Fitting a nanobody to a fungal profilin

A surface that mixes long, charged side chains with nonpolar ones poses a chemical problem: a binder must cover the greasy parts without stripping water from charges it cannot pair. Here that surface spans a helix, several strands and a loop of a Hypocreales profilin, and the binder is a 113-residue nanobody. The structures and binding effects below are model predictions, so experiments might tell a different story.

Target sequence: MSLVSTGHIAKGAIISAAGDSVWATSTDLQIKPEEMKAIAAIVNGDAAAKDKAFADGLFVGGERYVMARAEERSIYARSKRDGVAIAKTKQAIVIGLHGEAQVAGNASSTVESLADYLISQSY

Starting nanobody: EVQLVESGGGVVQPGGSLRLSCVASRITIDDSIFAWYRQTPGNQRDWLATIFDSGSPAYADSVKGRFTVSRDNAKNTVYLQMNSLRPEDTALYYCRDIIYGYWGQGTLVTVSS

Here is the predicted structure of the unmutated complex.
């Protein structure tokens, strides 16, 4: 199932849990290596990385998002009406970007559901 | 221009409680997301809690279980209830509108015997 086909996500990606490789991505989304490492550090529990993101922002595809939530293995951040939802699985990190036509709660739920599905498949 | 004004800071003994308020003007808070931060001299601002437009909260590990963030849309106000205060909670506390990036001026909390 594609994150985008749900209608709640505009662009998506799945990267390794270590943040060092891209498993799948939308053709118009290019997440930089340093961005993937920052995301991985936060969802893997690095307190300094989390603090830095809340102070400076989280960058995804070159765009700065203001952190709104980082709890357990999940992140949500905003750039005005745009947002990014992120959830870690055992082996992967699911990333979904939404625009103003989408709603934060639905975007987060979609990303969390895919993460749960991947976990159920031992990913 | 949008203003966020924090209040409710003061001096309190360890173990005590304070309730901070953040009153917004020139916007309604109904559709926005707000967060609380704190800062000690020479350090960056630390995120504490976020209150979403839905009313759902999120917390930093350091304050989870002791602090409660809430909103009262009718009063255009966001709150931070701080319980079981410790000397290390001494800081300048700020509220922030996450969507548009506005900051308040801060309110000082001192936890000291």
């Amino acid at each position: 199932m594609s994150l985008v086909s749900t209608g709640h996500i505009a662009k998506g990606a799945i990267i390794s849990a270590a943040g060092d490789s891209v498993w799948a991505t939308s053709t118009d989304l290019q997440i930089k290596p340093e961005e993937m490492k920052a995301i991985a550090a936060i969802v893997n529990g690095d307190a300094a990385a989390k603090d830095k993101a809340f102070a400076d922002g989280l960058f995804v595809g070159g765009e700065r998002y203001v952190m709104a939530r980082a709890e357990e293995r999940s992140i949500y951040a905003r750039s005005k009406r745009d947002g990014v939802a992120i959830a870690k699985t055992k082996q992967a990190i699911v990333i979904g970007l939404h625009g103003e036509a989408q709603v934060a709660g639905n975007a987060s739920s979609t990303v969390e559901s895919l993460a749960d599905y991947l976990i159920s498949q031992s990913y | 221009e949008v203003q966020l004004v924090e209040s409710g800071g003061g001096v309190v003994q360890p173990g005590g409680s304070l309730r901070l308020s953040c009153v917004a003007s020139r916007i309604t808070i109904d559709d926005s997301i707000f967060a609380w931060y704190r800062q000690t001299p020479g350090n960056q601002r630390d995120w504490l809690a976020t209150i979403f437009d839905s009313g759902s909260p999120a917390y930093a590990d350091s304050v989870k279980g002791r602090f409660t963030v809430s909103r009262d849309n009718a009063k255009n106000t966001v709150y931070l209830q701080m319980n079981s205060l410790r000397p290390e909670d001494t800081a300048l506390y700020y509220c922030r509108d996450i969507i548009y990036g506005y900051w308040g001026q801060g309110t000082l909390v001192t936890v000291s015997s």

Residues are numbered sequentially along each chain, not by an antibody scheme. Every substitution is in the nanobody, and each variant is built on and compared with the baseline, the best design so far. The first baseline is the starting nanobody, which the model cannot place confidently on the target.

1. Problem: Is a variant with serine in place of Pro57 and valine in place of Ala58 likely to gain or lose affinity? Solution: It is predicted to lose affinity. These CDR2 substitutions loosen the backbone and add a branched side chain. Neither design has a reliable pose, so contacts cannot explain the decline.

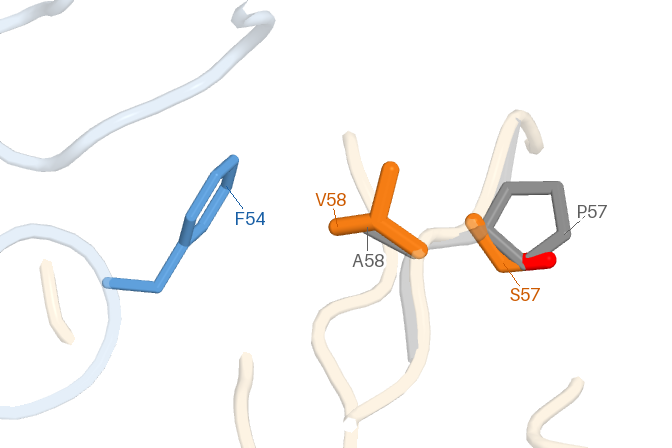
Serine in place of Pro57 and valine in place of Ala58 near target Phe54, with the old binder laid onto the new pose (old side chains gray, new ones orange, target residues blue). Only one of the repeated predictions is pictured each time, with dashes for its possible hydrogen bonds; the text goes by what most predictions agree on, which may be fewer bonds.

2. Problem: Does arginine in place of both Thr50 and Pro57 help or harm binding? Solution: It harms predicted binding. CDR2 gains two long, positive side chains, but the pose remains uncertain and neither can be singled out. The starting design stays the baseline.

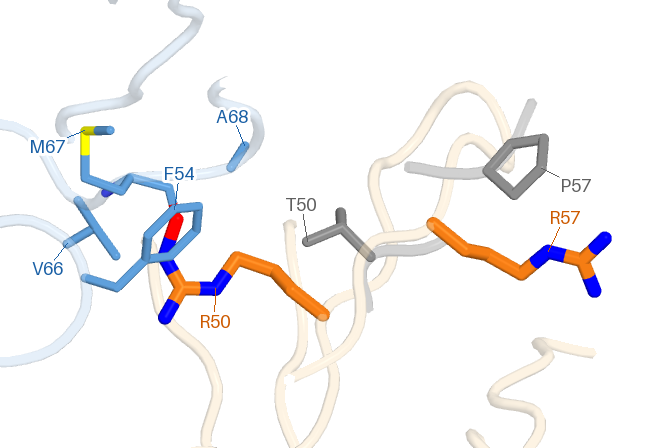
Arginine in place of Thr50 and Pro57, with target Phe54, Val66, Met67 and Ala68.

3. Problem: Does aspartate in place of Ile99 make a stronger binder, a weaker one or no change? Solution: A far stronger binder, by prediction, and the new baseline. A confident pose appears, in which this CDR3 residue forms salt bridges with the target's Arg78 and Arg81, rests against Arg78 and Lys80, and makes a backbone-to-backbone hydrogen bond with Lys80. Isoleucine has no charge to offer this basic cluster, whereas a carboxylate plausibly anchors the loop there.

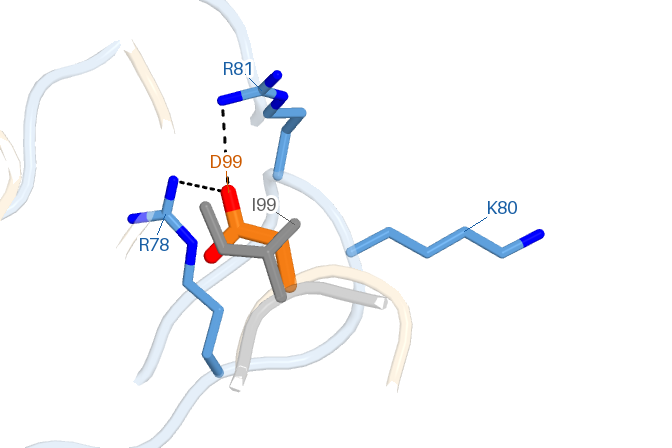
Aspartate in place of Ile99, with target Arg78, Lys80 and Arg81.

4. Problem: Could tyrosine in place of both Phe52 and Ala58 boost affinity? Solution: No, the pair is predicted to weaken binding. In the baseline's CDR2, Phe52 lies against the target's Ala68, Arg69 and Tyr76, while Ala58 touches Arg69. Tyr52 keeps Arg69 and Tyr76, hydrogen-bonds to Arg69 and reaches target Ala104, but leaves Ala68. Tyr58 adds contact with target Glu71, and the nanobody's Trp47 now meets Arg69. The added contacts evidently do not ensure a better fit.

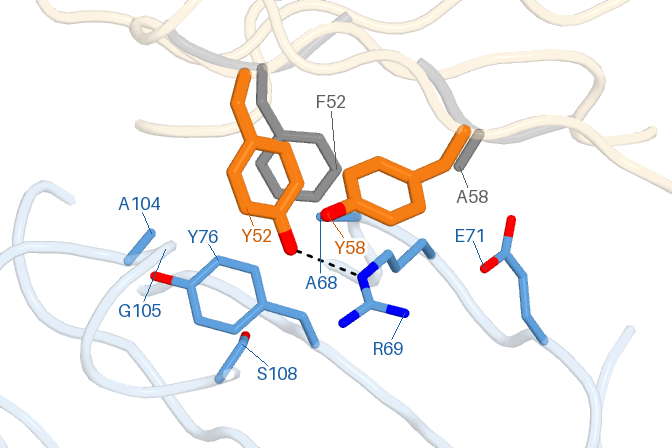
Tyrosine in place of Phe52 and Ala58, with target residues including Ala68, Arg69, Glu71, Tyr76 and Ala104.

5. Problem: How do histidine in place of Asp31 and leucine in place of Phe52 affect binding? Solution: Unfavourably: predicted binding suffers. Asp31, in CDR1, hydrogen-bonds through its backbone to target Arg81, which histidine only grazes. Leu52 gives up the target's Ala68 and Tyr76 and merely brushes Arg69. Either loss could be responsible.

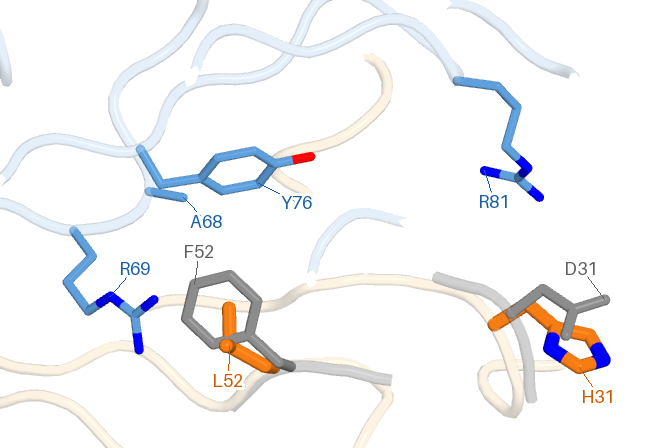
Histidine in place of Asp31 and leucine in place of Phe52, with target Ala68, Arg69, Tyr76 and Arg81.

6. Problem: Should a variant with valine in place of Ser32 and glutamate in place of Phe52 be avoided? Solution: Yes, predicted binding drops sharply. The model can no longer settle on a pose. Ser32 in CDR1 has only a glancing contact with target Arg81, so the likelier cause is putting a charge where the Phe52 ring packs, though the two effects are not separated.

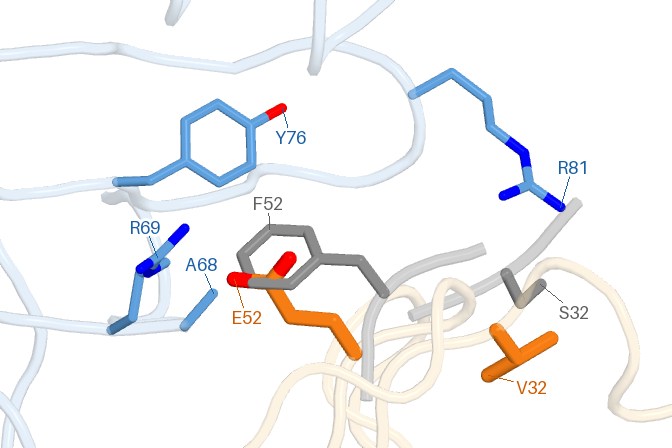
Valine in place of Ser32 and glutamate in place of Phe52, with target Ala68, Arg69, Tyr76 and Arg81.

7. Problem: Is tyrosine in place of Phe52, on its own, likely to gain or lose affinity? Solution: It is expected to lose a great deal. One added hydroxyl leaves the pose uncertain, suggesting that the space by the target's Ala68, Arg69 and Tyr76 poorly accommodates a longer ring with a polar tip. Variant 4 carries the same substitution and suffers less, so its tyrosine at 58 may partly compensate.

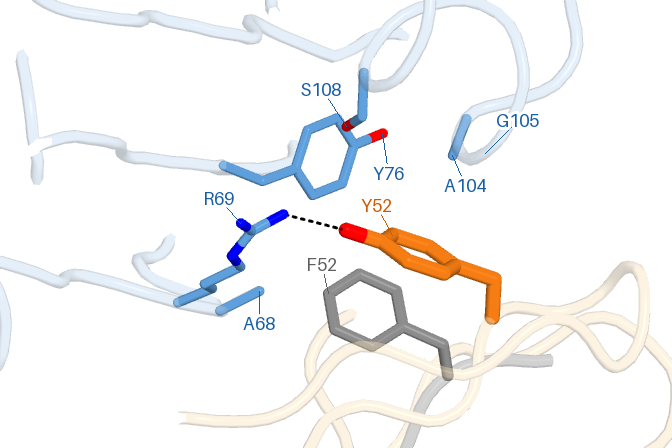
Tyrosine in place of Phe52, with target residues including Ala68, Arg69, Tyr76 and Ala104.

8. Problem: Does threonine in place of Pro57 help or harm binding? Solution: Neither, really, in the model. Neither residue makes lasting contact with the target, and CDR2 seems able to manage without proline's rigidity here. The baseline keeps Pro57.

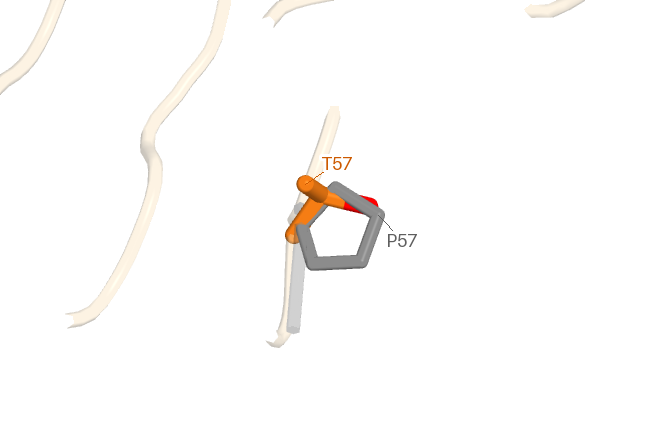
Threonine in place of Pro57, with no target residue close enough to be drawn.

9. Problem: Does leucine in place of Ala58 make a stronger binder, a weaker one or no change? Solution: A much weaker predicted binder. Alanine's methyl group sits against target Arg69, while with leucine there is no dependable pose. A bulkier, purely nonpolar group may be awkward beside the target's charged Arg69 and Glu71.

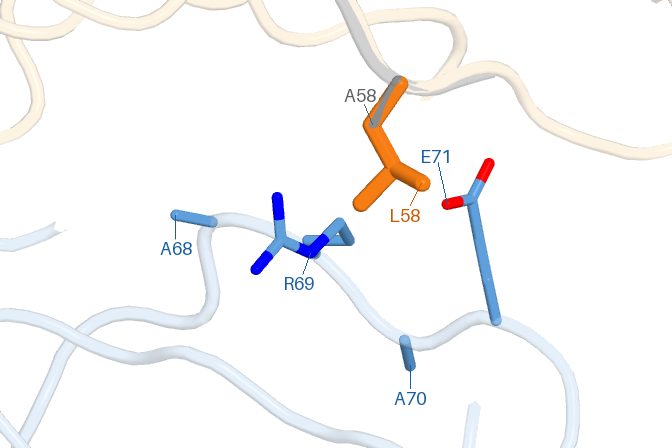
Leucine in place of Ala58, with the variant laid onto the earlier design's pose beside target Ala68, Arg69, Ala70 and Glu71.

10. Problem: Could tryptophan in place of Phe52 boost affinity? Solution: No, it is predicted to reduce binding severely. The indole keeps the target's Tyr76 and reaches Ala104, but loses Ala68 and Arg69. Aromatic character alone seems insufficient, and the double ring is probably too large to sit where phenylalanine does.

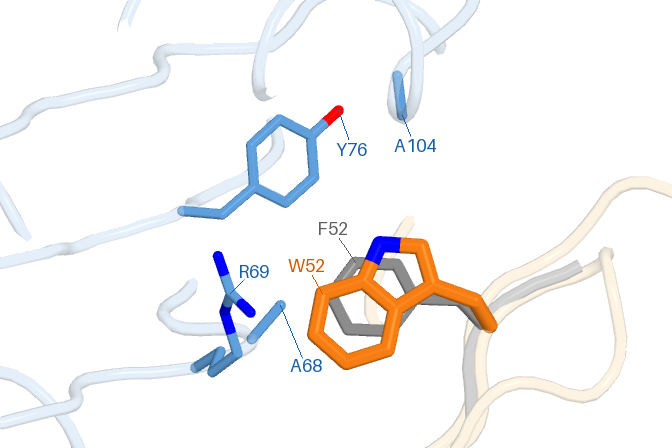
Tryptophan in place of Phe52, with target Ala68, Arg69, Tyr76 and Ala104.

11. Problem: What is the effect of alanine in place of Phe52 together with threonine in place of Asp99? Solution: Very unfavourable, according to the model. The pair removes both the ring that covers the target's Ala68, Arg69 and Tyr76 and the charge that pairs with its Arg78 and Arg81. No reliable pose remains, and the damage cannot be apportioned.

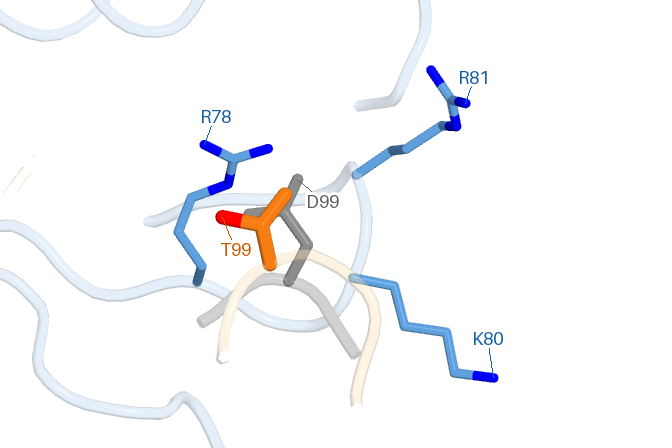
Threonine in place of Asp99, with target Arg78, Lys80 and Arg81.

12. Problem: Should valine in place of Ile98 be avoided? Solution: No, it boosts predicted binding and joins Asp99 in the baseline. Isoleucine at this CDR3 position contacts the target's Val66 and Arg78. Valine keeps both and adds Ala68, despite being one carbon smaller. The shorter branched side chain may let the loop settle more snugly against the target's strands.

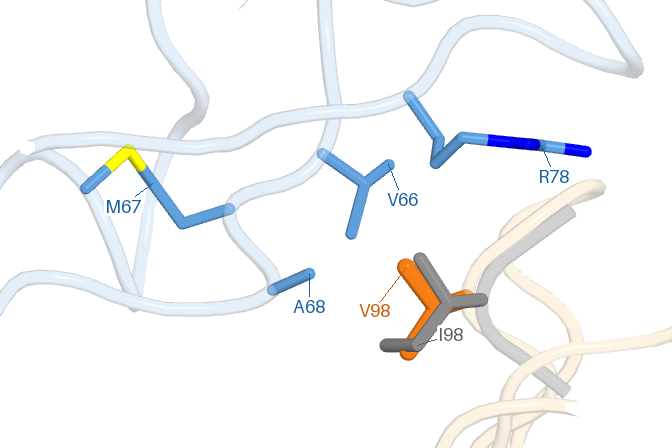
Valine in place of Ile98, with target Val66, Met67, Ala68 and Arg78.

13. Problem: Is proline in place of Asp99 likely to gain or lose affinity? Solution: A large loss is predicted. Aspartate supplies salt bridges to the target's Arg78 and Arg81, along with packing and a backbone hydrogen bond at Lys80. With proline, which removes the charge and constrains the loop, the pose becomes uncertain.

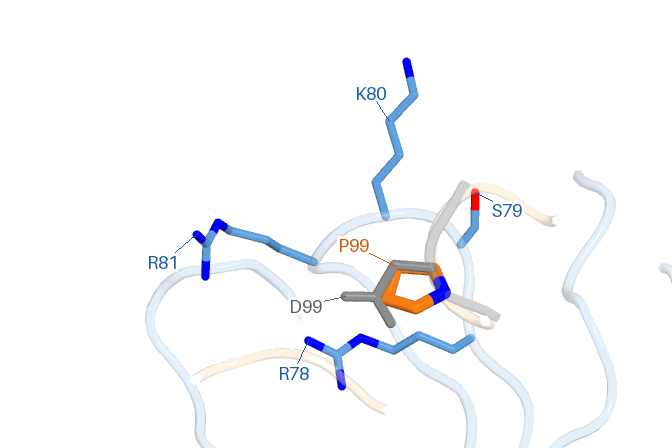
Proline in place of Asp99, with target Arg78, Ser79, Lys80 and Arg81.

14. Problem: Does threonine in place of Asp99, on its own, help or harm binding? Solution: It greatly harms predicted binding. Threonine is polar and close to aspartate in size, but it cannot form salt bridges with the target's Arg78 and Arg81, and the model again loses confidence in the pose. With isoleucine and proline also faring badly, negative charge looks like the essential property.

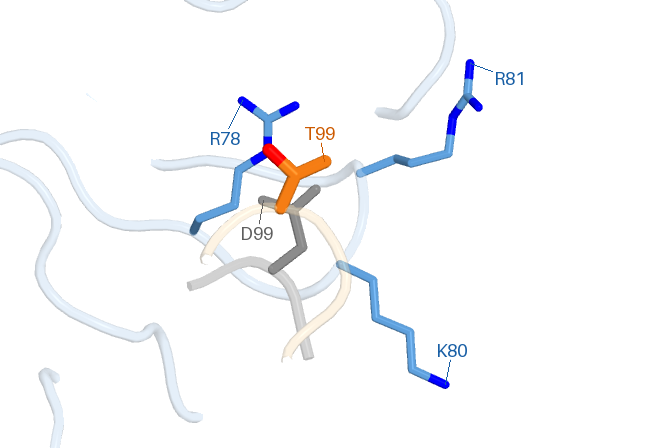
Threonine in place of Asp99, with target Arg78, Lys80 and Arg81.

15. Problem: Do leucine in place of Thr50 and arginine in place of Ala58 make a stronger binder, a weaker one or no change? Solution: A far weaker one, the model predicts. Leu50 still touches target Ala68 but lacks threonine's hydrogen bond to its backbone. Arg58 gains a salt bridge to target Glu112 and a hydrogen bond to Ser109, yet sits against the like charge of Arg69. The pose shifts: the nanobody's Tyr37 trades its hydrogen bond to the backbone of target Phe54 for one to Ala68, Trp47 leaves Phe54, and Phe52 leaves Ala68. Fresh contacts, from Ile33 to target Tyr76 and Gln44 to target Asp51, apparently cannot compensate.

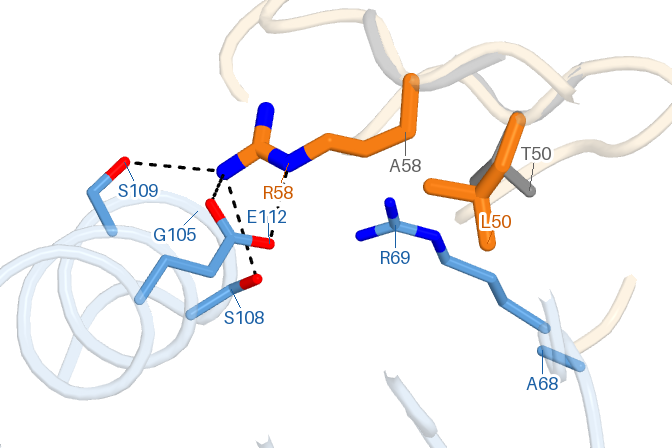
Leucine in place of Thr50 and arginine in place of Ala58, with the old binder laid onto the new pose near target residues including Ala68, Arg69, Ser109 and Glu112.

16. Problem: Could tyrosine in place of Ser32 and serine in place of Ala58 boost affinity? Solution: Yes, the pair is predicted to boost binding, and both enter the baseline. Ser58 keeps the contact with target Arg69 and adds a hydrogen bond to Glu71. Tyr32 only skims target Arg81, to which Ser32 hydrogen-bonds in the outgoing baseline. In CDR3, Tyr100 gains contact with Arg81 while Asp99 stops packing against Lys80. A small hydroxyl beside Glu71 is an appealing explanation, but neither substitution is tested alone.

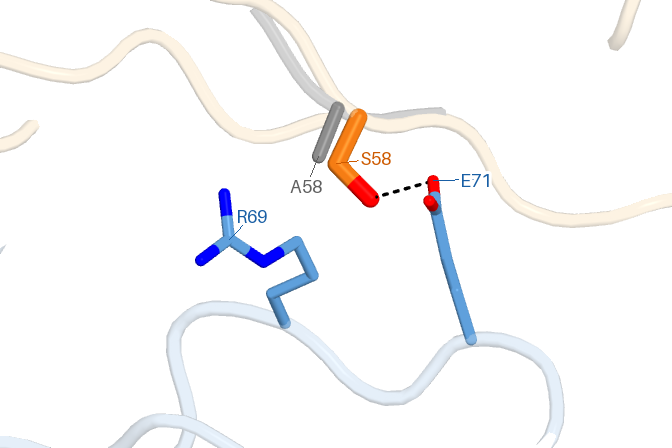
Serine in place of Ala58, with target Arg69 and Glu71.

17. Problem: What is the effect of proline in place of Asp99 on this baseline? Solution: Unfavourable: computed binding suffers, though less than in variant 13. This time the pose survives, and proline rests on target Lys80 and keeps a backbone hydrogen bond with it. Both salt bridges vanish, as does the contact between the nanobody's Tyr100 and target Arg81. The substitutions at 32 and 58 may cushion the loss of charge.

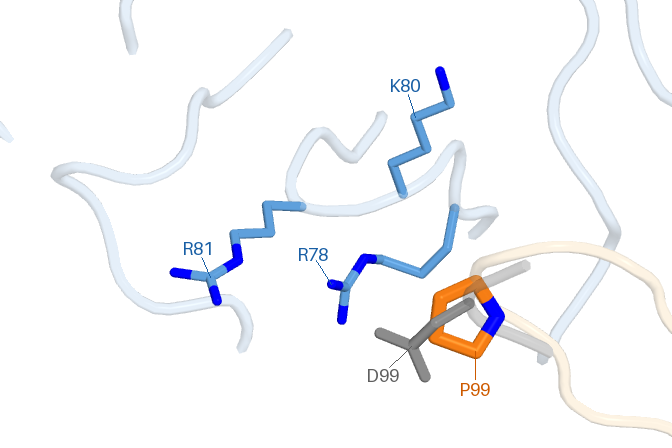
Proline in place of Asp99, with target Arg78, Lys80 and Arg81.

18. Problem: Should isoleucine in place of Tyr32 be avoided? Solution: Not necessarily; it is predicted to be about neutral. Both side chains make only marginal contact with target Arg81, and the nanobody's Tyr100 loses its contact with that arginine at little apparent cost. An aromatic ring thus seems unnecessary at 32, though the baseline retains it.

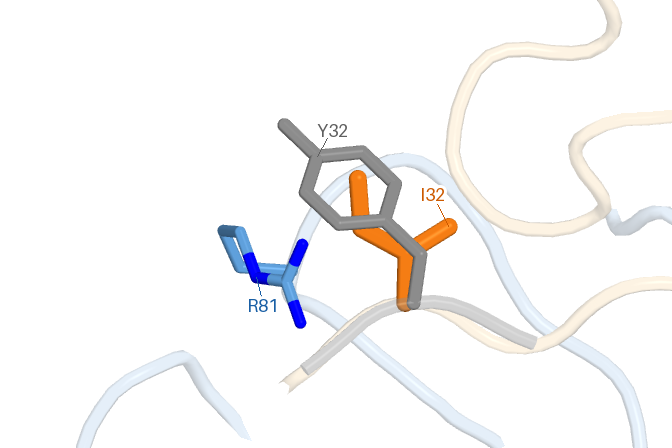
Isoleucine in place of Tyr32, with target Arg81.

19. Problem: Is proline in place of Val98 likely to gain or lose affinity? Solution: It is expected to lose heavily. Of valine's target partners, proline keeps Val66 but loses Ala68 and Arg78. The damage spreads: Asp99 loses its salt bridge and Asp31 its backbone hydrogen bond to target Arg81, and Tyr37 its hydrogen bond to target Phe54. Proline probably distorts CDR3 enough to disturb the wider fit.

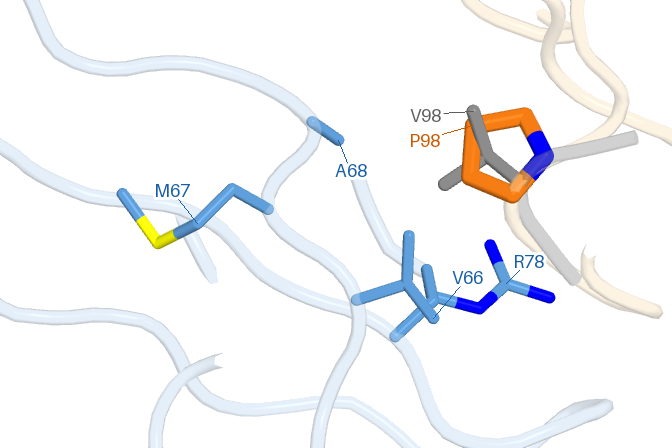
Proline in place of Val98, with target Val66, Met67, Ala68 and Arg78.

The best design overall is variant 16, which carries Tyr32, Ser58, Val98 and Asp99. It has a confidently modelled interface and is predicted to bind far better than the start.

Final nanobody: EVQLVESGGGVVQPGGSLRLSCVASRITIDDYIFAWYRQTPGNQRDWLATIFDSGSPSYADSVKGRFTVSRDNAKNTVYLQMNSLRPEDTALYYCRDVDYGYWGQGTLVTVSS

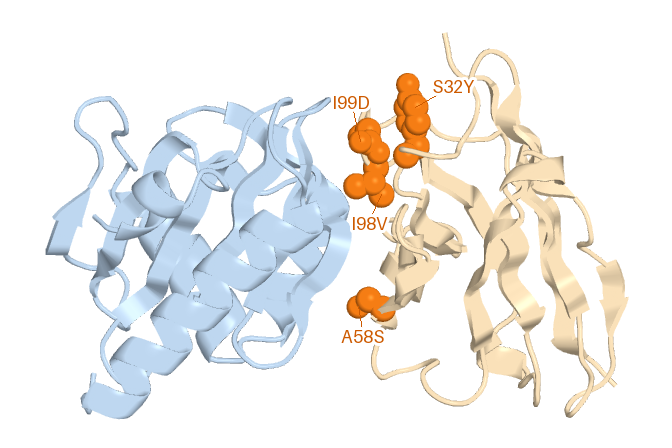
The final complex, with the target pale blue, the nanobody pale orange and the side chains that differ from the start as orange spheres.

So what does this profilin want from a binder? Above all, the predictions favor a negative charge at nanobody position 99, facing the target's Arg78 and Arg81. Next to it, they favor a compact, branched, nonpolar residue at 98 over the target's Val66, Ala68 and Arg78. Position 52 does best with phenylalanine against the target's Ala68, Arg69 and Tyr76. At 58 they lean toward a small residue, with serine able to hydrogen-bond to target Glu71.

Supporting contacts also look worth keeping, although none is tested by a single substitution. Thr50 hydrogen-bonds to the backbone of target Ala68, and the backbone of Asp31 to target Arg81. Framework residues Tyr37 and Trp47 hold the target's helix at Phe54, with Gln44 on its Ala55. Ile33 meets target Arg78, Arg96 meets Val66, and Tyr100 lies along Lys80 and Arg81. Positions 32 and 57 appear more forgiving.

The predictions argue against a neutral residue at 99, proline at 98, a larger or more polar side chain at 52, and bulk at 58, where a positive charge would also face target Arg69.